Side-chain replacements in a minibinder against myo-inositol monophosphatase

A phenylalanine on a loop is the only aromatic residue in an otherwise helical site on myo-inositol-1(or 4)-monophosphatase from Actinomycetes. The rest of the site is a patch of alanines and branched side chains among glutamines and charged residues. The binder is a 65-residue miniprotein. All structures here are computed, and calculation rather than experiment decides whether a replacement strengthens binding, weakens it or leaves it alone.

The target sequence, which may be one domain of the enzyme: MNVTVKDPVTTWTSRLQVARQAAEAAADAIRDQFGQRFVNAYKGPHDVQLTADVIAQKVIVDALREACPGYGIVAEEDEFDRWGGEEFLWAVDPLDGTNNFGYGIAHCALAISLFHDEDVVLAVVADPLTGRTAHCVRGGPLTPRPVPDAGTPLHRATVSLVTGYAEDGRAWGHGFAGWMSERCKRVVNMWAPALDLALVAGGALDAMVCRDAALLDVCAGMFLVAESGGHVVGLDGGPLAVRRSMHERPVSFVAARSPVLAADLLEQVRAYDASRRPAHEGAAAG

The starting binder: ENFTIEEYKEMLRILKYAIEVVGKLAIKYMKGNPPLFNTLYRIYIELMVKYFFTKFKLSREEAKQ

Predicted starting complex, target first:
């Protein structure tokens, strides 16, 4: 049965409250497991950490199904790991920064977004340890209200870096972090892209450079950055709006508080890439 | 199914007690009987999920008041 939406803004606000409540319930469910990766005394049962992911996902999925029957759900685990074609699709990252959570490093989040066809219409990024959230509906204000953009120049910027786990992504990331350490104020690599993007949206971080991430990990945060007045650009330099079809390939982008900072960071990515070319090949060019 | 706010609160009390009992039993068998521990641990997880889903339902019901 199709649900016809009479007033999209009212519907998105109602759906945002569902997502916020689901994230809060999941956060409550897992908070006491923080730092318990090594407490398991059995033969390496896989999952003090996997337990937290499983619990968070089940609580969120059950809540979303109860409140929004007939909506699709994509999530990290089990039968939910496929991107469907439903008109309305929840995207759930039940625990961003899973390794941080298990090691007792307080830098992790739960992320929920809703797609209407190709577009994100709402997102929540919730820190399970502090109870803080960042959230909005499309066209509405970011909550909490972001710190006003100060036009932070590159040499004063704190920049988060996230890369995929492939061999060349790790090597690229290590080199780029070194490259940037002399070109911006700070590079941070904290392995929680949804949380870091929420921090960019709110103004605590100036930018993030992301290479080869799964859409599920970054779609909520990318949306929050864009809706807060920030700038998300692809590595080709064009604006990059989150689209459901982007799930088919790894996503690479710069997210920044200002367009100038975004452009400067993209220039640094390109300059670093050029500096990596073999001297033999570069000598032939000049 | 929807319940009253007081019914949800009663369900939460029951579930919290069950979680505590099952958790203690799982710890008791953790080293001495791994198959029983694994079973009790799975039950513990199911109870945790039900508890926090019930909390979600309560929160939604309270928001209507």
């Amino acid at each position: 049965m199709n649900v016809t939406v009479k007033d999209p803004v009212t519907t998105w606000t109602s759906r945002l409250q569902v997502a916020r409540q689901a994230a809060e319930a999941a956060a409550d469910a897992i908070r006491d497991q923080f730092g318990q990766r090594f407490v398991n005394a059995y033969k390496g049962p896989h999952d003090v950490q996997l337990t937290a992911d499983v619990i968070a996902q089940k609580v969120i999925v059950d809540a979303l199904r109860e409140a929004c029957p007939g909506y699709g759900i994509v999530a990290e685990e089990d039968e939910f790991d496929r991107w469907g074609g439903e008109e309305f699709l929840w995207a759930v990252d039940p625990l961003d920064g899973t390794n941080n959570f298990g090691y007792g490093i307080a830098h992790c989040a739960l992320a929920i977004s809703l797609f209407h066809d190709e577009d994100v219409v709402l997102a929540v990024v919730a820190d399970p340890l502090t109870g803080r959230t960042a959230h909005c509906v499309r066209g509405g204000p970011l909550t909490p209200r972001p710190v006003p953009d100060a036009g932070t120049p590159l040499h004063r910027a704190t920049v988060s870096l996230v890369t995929g786990y492939a061999e060349d992504g790790r090597a690229w990331g290590h080199g780029f972090a070194g490259w940037m350490s002399e070109r911006c104020k700070r590079v941070v690599n904290m392995w929680a892209p949804a949380l870091d993007l929420a921090l960019v949206a709110g103004g605590a971080l100036d930018a993030m450079v992301c290479r080869d991430a799964a859409l599920l990990d970054v779609c909520a945060g990318m949306f929050l950055v864009a809706e807060s007045g920030g700038h998300v650009v692809g590595l080709d330099g064009g604006p990059l709006a989150v689209r459901r079809s982007m799930h088919e390939r790894p996503v690479s982008f710069v997210a920044a508080r200002s367009p100038v900072l975004a452009a400067d960071l993209l220039e640094q990515v390109r300059a670093y890439d050029a500096s990596r070319r073999p001297a033999h090949e570069g000598a032939a060019a000049g | 199914e929807n319940f009253t706010i007081e019914e949800y609160k009663e369900m939460l009390r029951i579930l919290k007690y069950a979680i505590e009992v099952v958790g203690k039993l799982a710890i008791k068998y953790m080293k001495g009987n791994p198959p029983l521990f694994n079973t009790l641990y799975r039950i513990y997880i199911e109870l945790m999920v039900k508890y926090f889903f019930t909390k979600f339902k309560l929160s939604r019901e309270e928001a209507k008041q």

At the start, the binder meets the target with its second helix. Binder Y41 hydrogen-bonds to target T51, while binder I45 and V49 lie against target I55. Further along, binder F52 rests on target D28, A29 and V59, binder F53 on target D62, A63 and E66, and binder F56 on target Q21, A22 and A63. Binder K55 and K57 form salt bridges with target D28 and E66 respectively, and binder R60 leans on target Q21.

Round 1 makes the replacement I45V in the binder, and predicted affinity is essentially unchanged. The isoleucine touches target T51 and I55, whereas valine, a carbon shorter, keeps only I55. The reach from this position to T51 therefore seems dispensable. The starting design remains the best design so far.

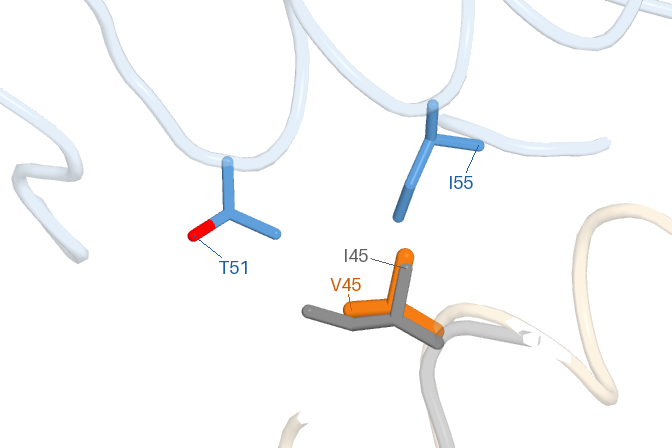
Binder I45V beside target T51 and I55, with the old side chain in gray, the new one in orange and target residues in blue. In every panel, a dashed line is a polar contact in that particular model; the discussion ignores those that don't recur across predictions.

Round 2 tries F56I, which ranks worse. The phenylalanine lies against target Q21, A22 and A63, and with isoleucine the binder cannot be placed reliably. Alanines leave room for a flat ring to approach the target backbone, and a shorter, branched side chain probably fills that room poorly. F56 stays.

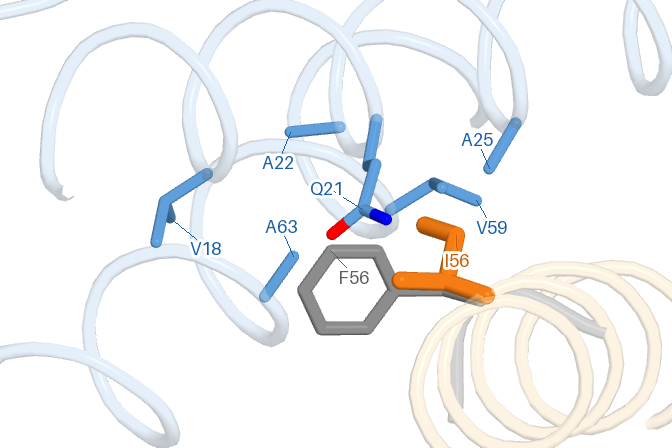
Binder F56I laid onto the earlier pose, near target Q21, A22, A25 and A63.

In round 3, M48K+R60Y leaves the ranking about where it was. Binder M48 only grazes target A29 and I55, while the lysine hydrogen-bonds to the A29 backbone and forms a salt bridge with target D32. At binder position 60, tyrosine trades the arginine's packing on target Q21 for glancing contact with V18, Q21 and A67. A gain may offset a loss, or neither may matter much, and the pair is not kept.

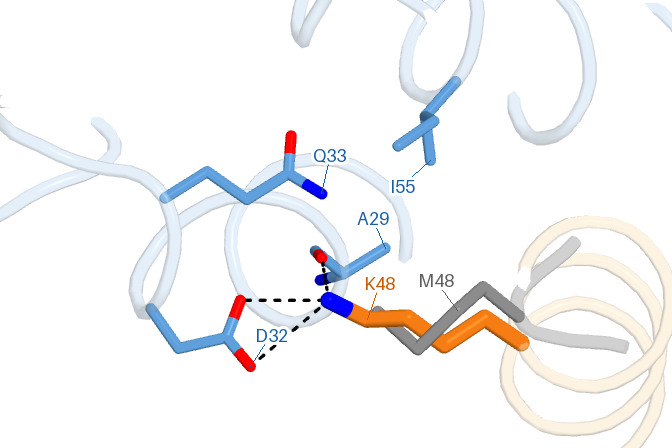
Binder M48K with target A29, D32, Q33 and I55.

Round 4 brings Y44W, and predicted affinity rises sharply. The binder's tyrosine has no stable contact with the target, and the tryptophan just brushes target I55. The larger ring may help cover that hydrophobic side chain, but so light a contact hardly explains the size of the gain. This variant becomes the best design so far.

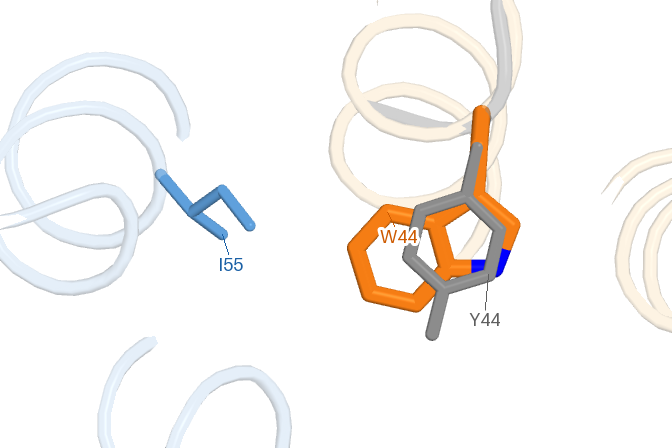
Binder Y44W next to target I55.

Round 5 combines Y41L+F56W+R60M and ranks far worse. No dependable pose emerges, so only the old contacts offer clues. Leucine cannot make the tyrosine's hydrogen bond to target T51, tryptophan may be too bulky against target A22 and A63, and methionine removes a polar group near target Q21. The blame cannot be divided, and all three are dropped.

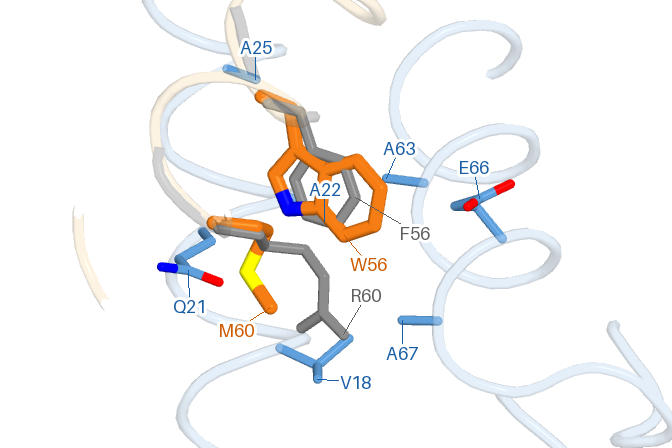
Binder F56W and R60M overlaid on the earlier pose, with target V18, Q21, A22, A63 and A67.

With E46R+F52R+R60Y in round 6, predicted affinity falls steeply. Binder E46 lies at the edge of target K58, where arginine would bring like charges together. F52R puts a charge where a ring covers target A29 and V59, and R60Y alters a light contact around target Q21. Any of these could contribute, but the variant's placement is too uncertain to tell, and it is set aside.

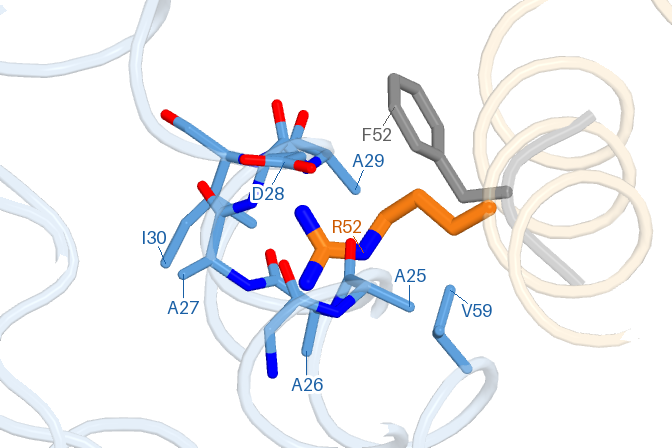
Binder F52R laid onto the earlier pose, among target A25, D28, A29 and V59.

Round 7 tests R60V alone, and it ranks worse. In the best design so far, the binder's arginine lightly touches target V18, Q21 and A67, and valine reaches only Q21. Binder M48 settles against target I55, without making up the difference. Valine's short reach and modest helix propensity are both plausible causes, and R60 is retained.

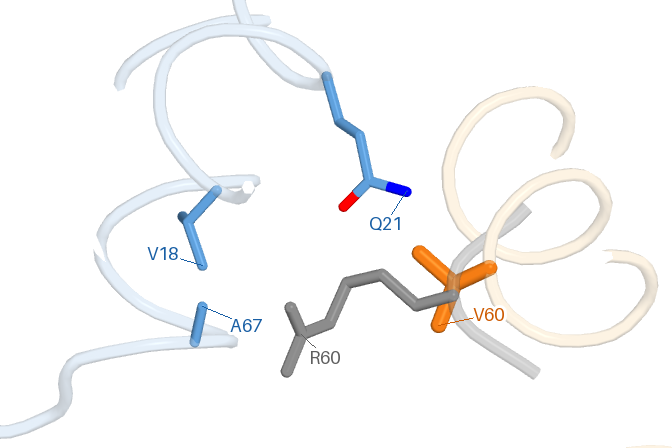
Binder R60V facing target V18, Q21 and A67.

Round 8, F52D, produces a large fall in predicted affinity. The ring that covers target D28, A29 and V59 is gone, and the binder has no convincing pose. Aspartate probably leaves the nonpolar surface uncovered while bringing a negative charge close to target D28. The phenylalanine stays.

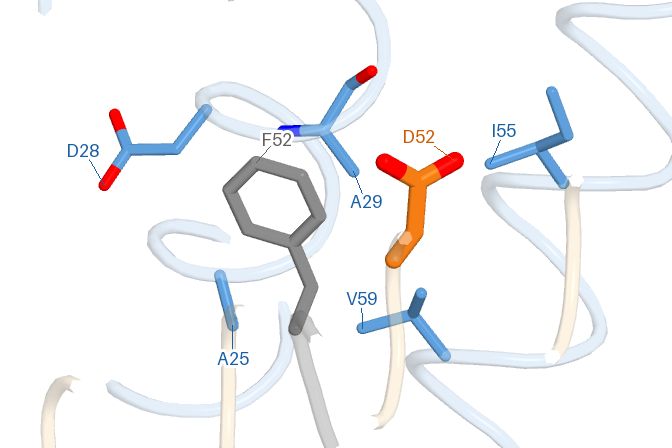
Binder F52D with target A25, D28, A29, I55 and V59.

In round 9, R60G ranks far worse. The arginine's contacts with target V18, Q21 and A67 are faint, yet the glycine variant cannot be docked with confidence. Those contacts alone seem too small to explain this, and glycine may also loosen the helix just a turn beyond binder F56. The replacement is discarded.

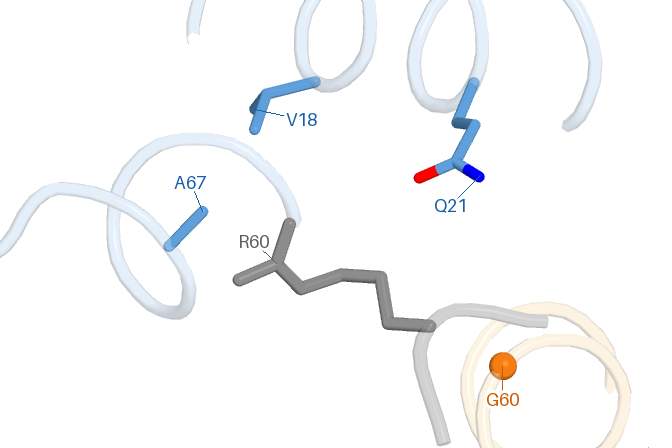
Binder R60G opposite target V18, Q21 and A67.

Round 10 makes F56M, and predicted affinity falls a long way. Methionine is hydrophobic, but no reliable arrangement replaces the ring's packing on target Q21, A22 and A63. Taken with the isoleucine result, this suggests that the spot needs the flat, rigid shape of phenylalanine as well as its greasiness. F56 is kept.

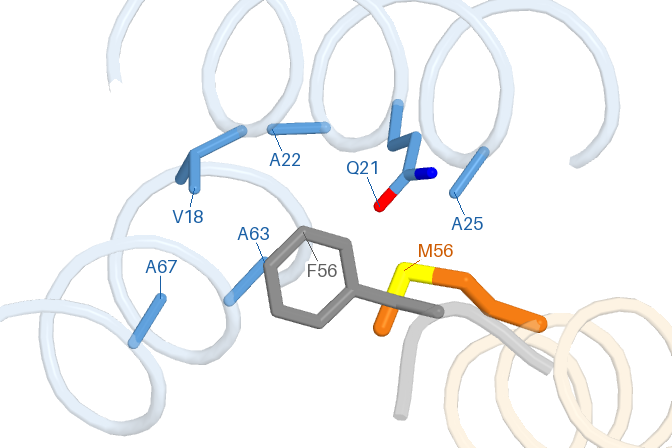
Binder F56M among target V18, Q21, A22, A25 and A63.

Round 11 isolates Y41L, which ranks far worse and is not kept. The binder's tyrosine both lies against target T51 and hydrogen-bonds to it, while the leucine variant has no well-defined pose. This replacement could by itself account for round 5, although that does not clear its companions. Whether the ring or the hydroxyl matters more is unresolved.

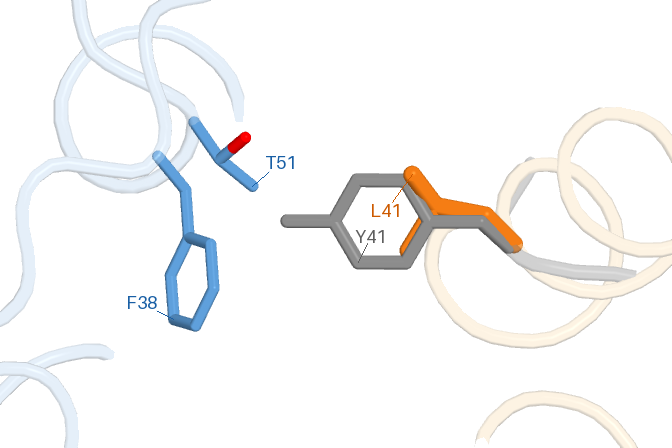
Binder Y41L superposed on the earlier pose, beside target F38 and T51.

Round 12 introduces Y17H+G23A+A63S, and predicted affinity rises. Binder positions 17 and 23, in the first helix, make no lasting target contact before or after. Binder A63 makes none either, but the serine hydrogen-bonds to target Q21. Binder S59 now bonds to that glutamine too, and binder R60 packs against it. A glutamine amide can both donate and accept hydrogen bonds, so this network is a reasonable explanation, though the first-helix replacements may contribute through the fold. All three pass into the best design so far.

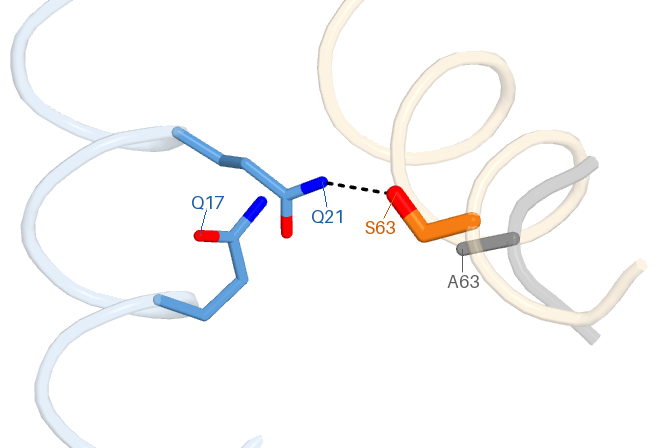
Binder A63S with target Q17 and Q21.

In round 13, N2H+K31Y+R60N ranks far worse. Binder N2, in a loop, loses a slight touch on target E66, and binder position 31 stays out of contact. Asparagine at 60 only skims target Q21, the hydrogen bonds from binder S59 and S63 to Q21 disappear, and binder F56 comes off target A22. The shorter side chain at 60 may unsettle this end of the interface, but it is not tested alone. None of the three is carried forward.

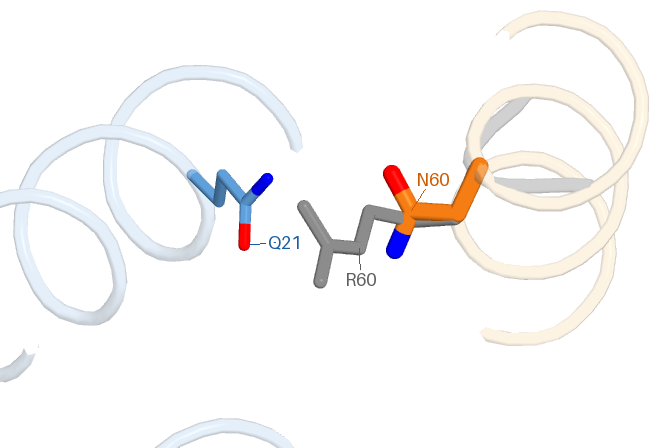
Binder R60N near target Q21, with the old binder laid onto the new pose.

Round 14 joins Y41L+F56I+R60H, and predicted affinity falls heavily. The side chains that meet target T51, A22, A63 and Q21 change together, and no trustworthy pose remains. Y41L and F56I have each done harm alone, so the result says little about histidine at 60. The best design so far stands.

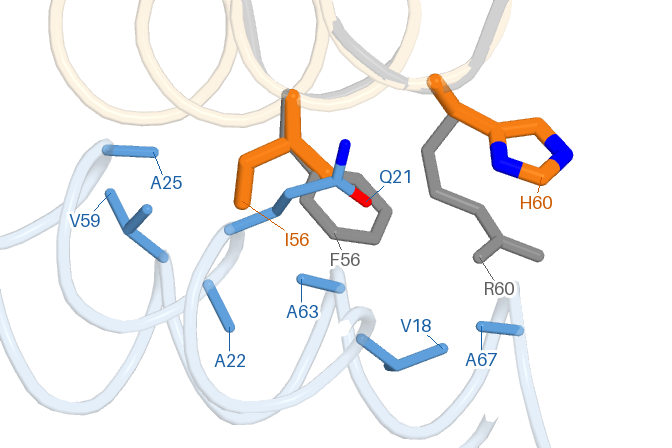
Binder F56I and R60H laid onto the earlier pose, with target V18, Q21, A22, A63 and A67.

Round 15 applies W44Y+S63A, and the design ranks far worse. Binder W44 by now sits properly against target I55, and tyrosine gives up that contact. Alanine cannot hydrogen-bond to target Q21, and the bond from binder S59 goes as well. Both replacements restore starting residues, so the loss agrees with rounds 4 and 12 without showing each one's share. W44 and S63 stay.

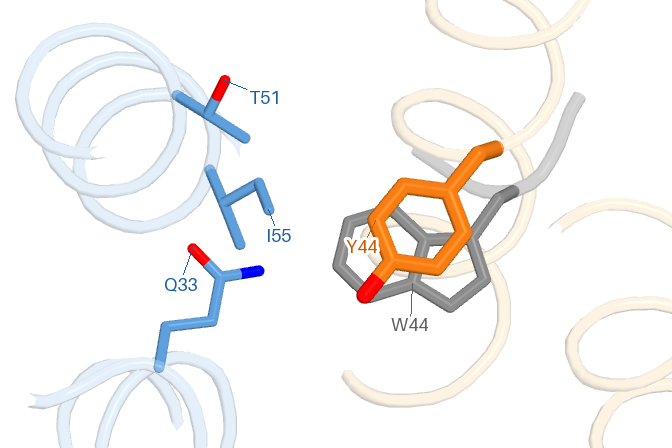
Binder W44Y with target Q33, T51 and I55.

Round 16 pairs Y8L+M30R and ranks better. Both lie in the binder's first helix, where position 8 has no steady target contact with either residue. Unlike the methionine, R30 just reaches target F38, the loop phenylalanine. Elsewhere, binder R60 gains a hydrogen bond to target Q21, while binder K57 loses its packing and salt bridge with target E66. Arginine can interact favorably with an aromatic ring, but this contact is slight and the cause of the gain is unclear. Both replacements are kept.

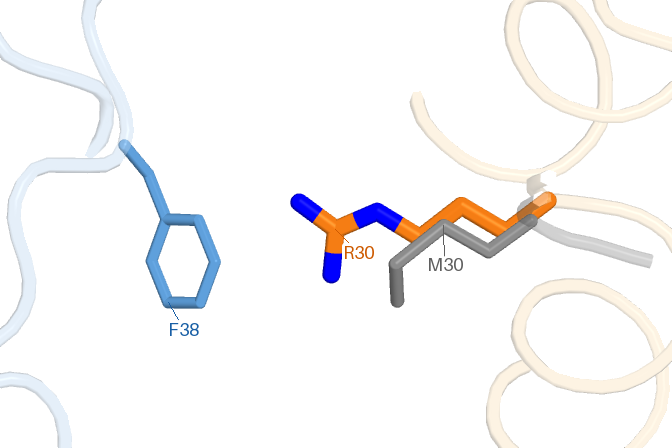
Binder M30R beside target F38.

The best design overall carries Y8L+Y17H+G23A+M30R+Y44W+A63S. It ranks far better than the start, and its interface is predicted with confidence.

Its sequence: ENFTIEELKEMLRILKHAIEVVAKLAIKYRKGNPPLFNTLYRIWIELMVKYFFTKFKLSREESKQ

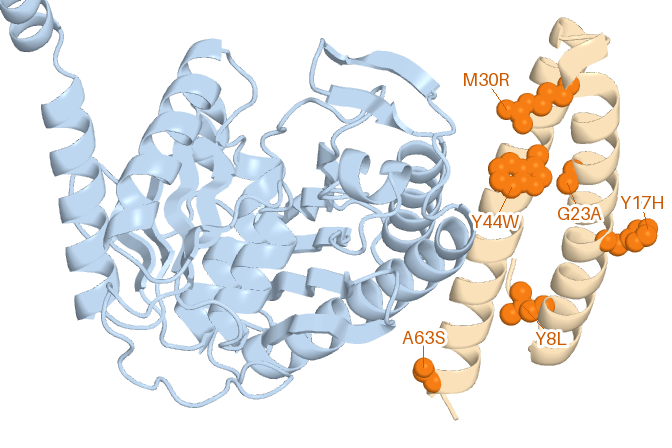
The whole final complex, with the target in pale blue, the binder in pale orange and side chains that differ from the start as orange spheres.

For this target, the predictions favor a helix that lays aromatic rings over small and aliphatic side chains. They favor tyrosine at binder position 41 against target T51, tryptophan at 44 against target I55, phenylalanine at 52 over target A29 and V59, and phenylalanine at 56 over target A22 and A63. Binder position 45 accepts isoleucine or valine. Binder V49, F53 and K55 also contact the target in the final model, but they are never varied.

Around target Q21, the predictions favor hydrogen-bonding partners, with a long arginine at binder position 60 and, on less direct evidence, serines at 59 and 63. In the binder they disfavor leucine at 41, charge at 52 (most clearly aspartate), isoleucine or methionine at 56, and valine or glycine at 60. Salt bridges are a weaker guide, since one variant gains a bridge to target D32 without ranking better, and another loses the bridge to target E66 while its predicted affinity rises.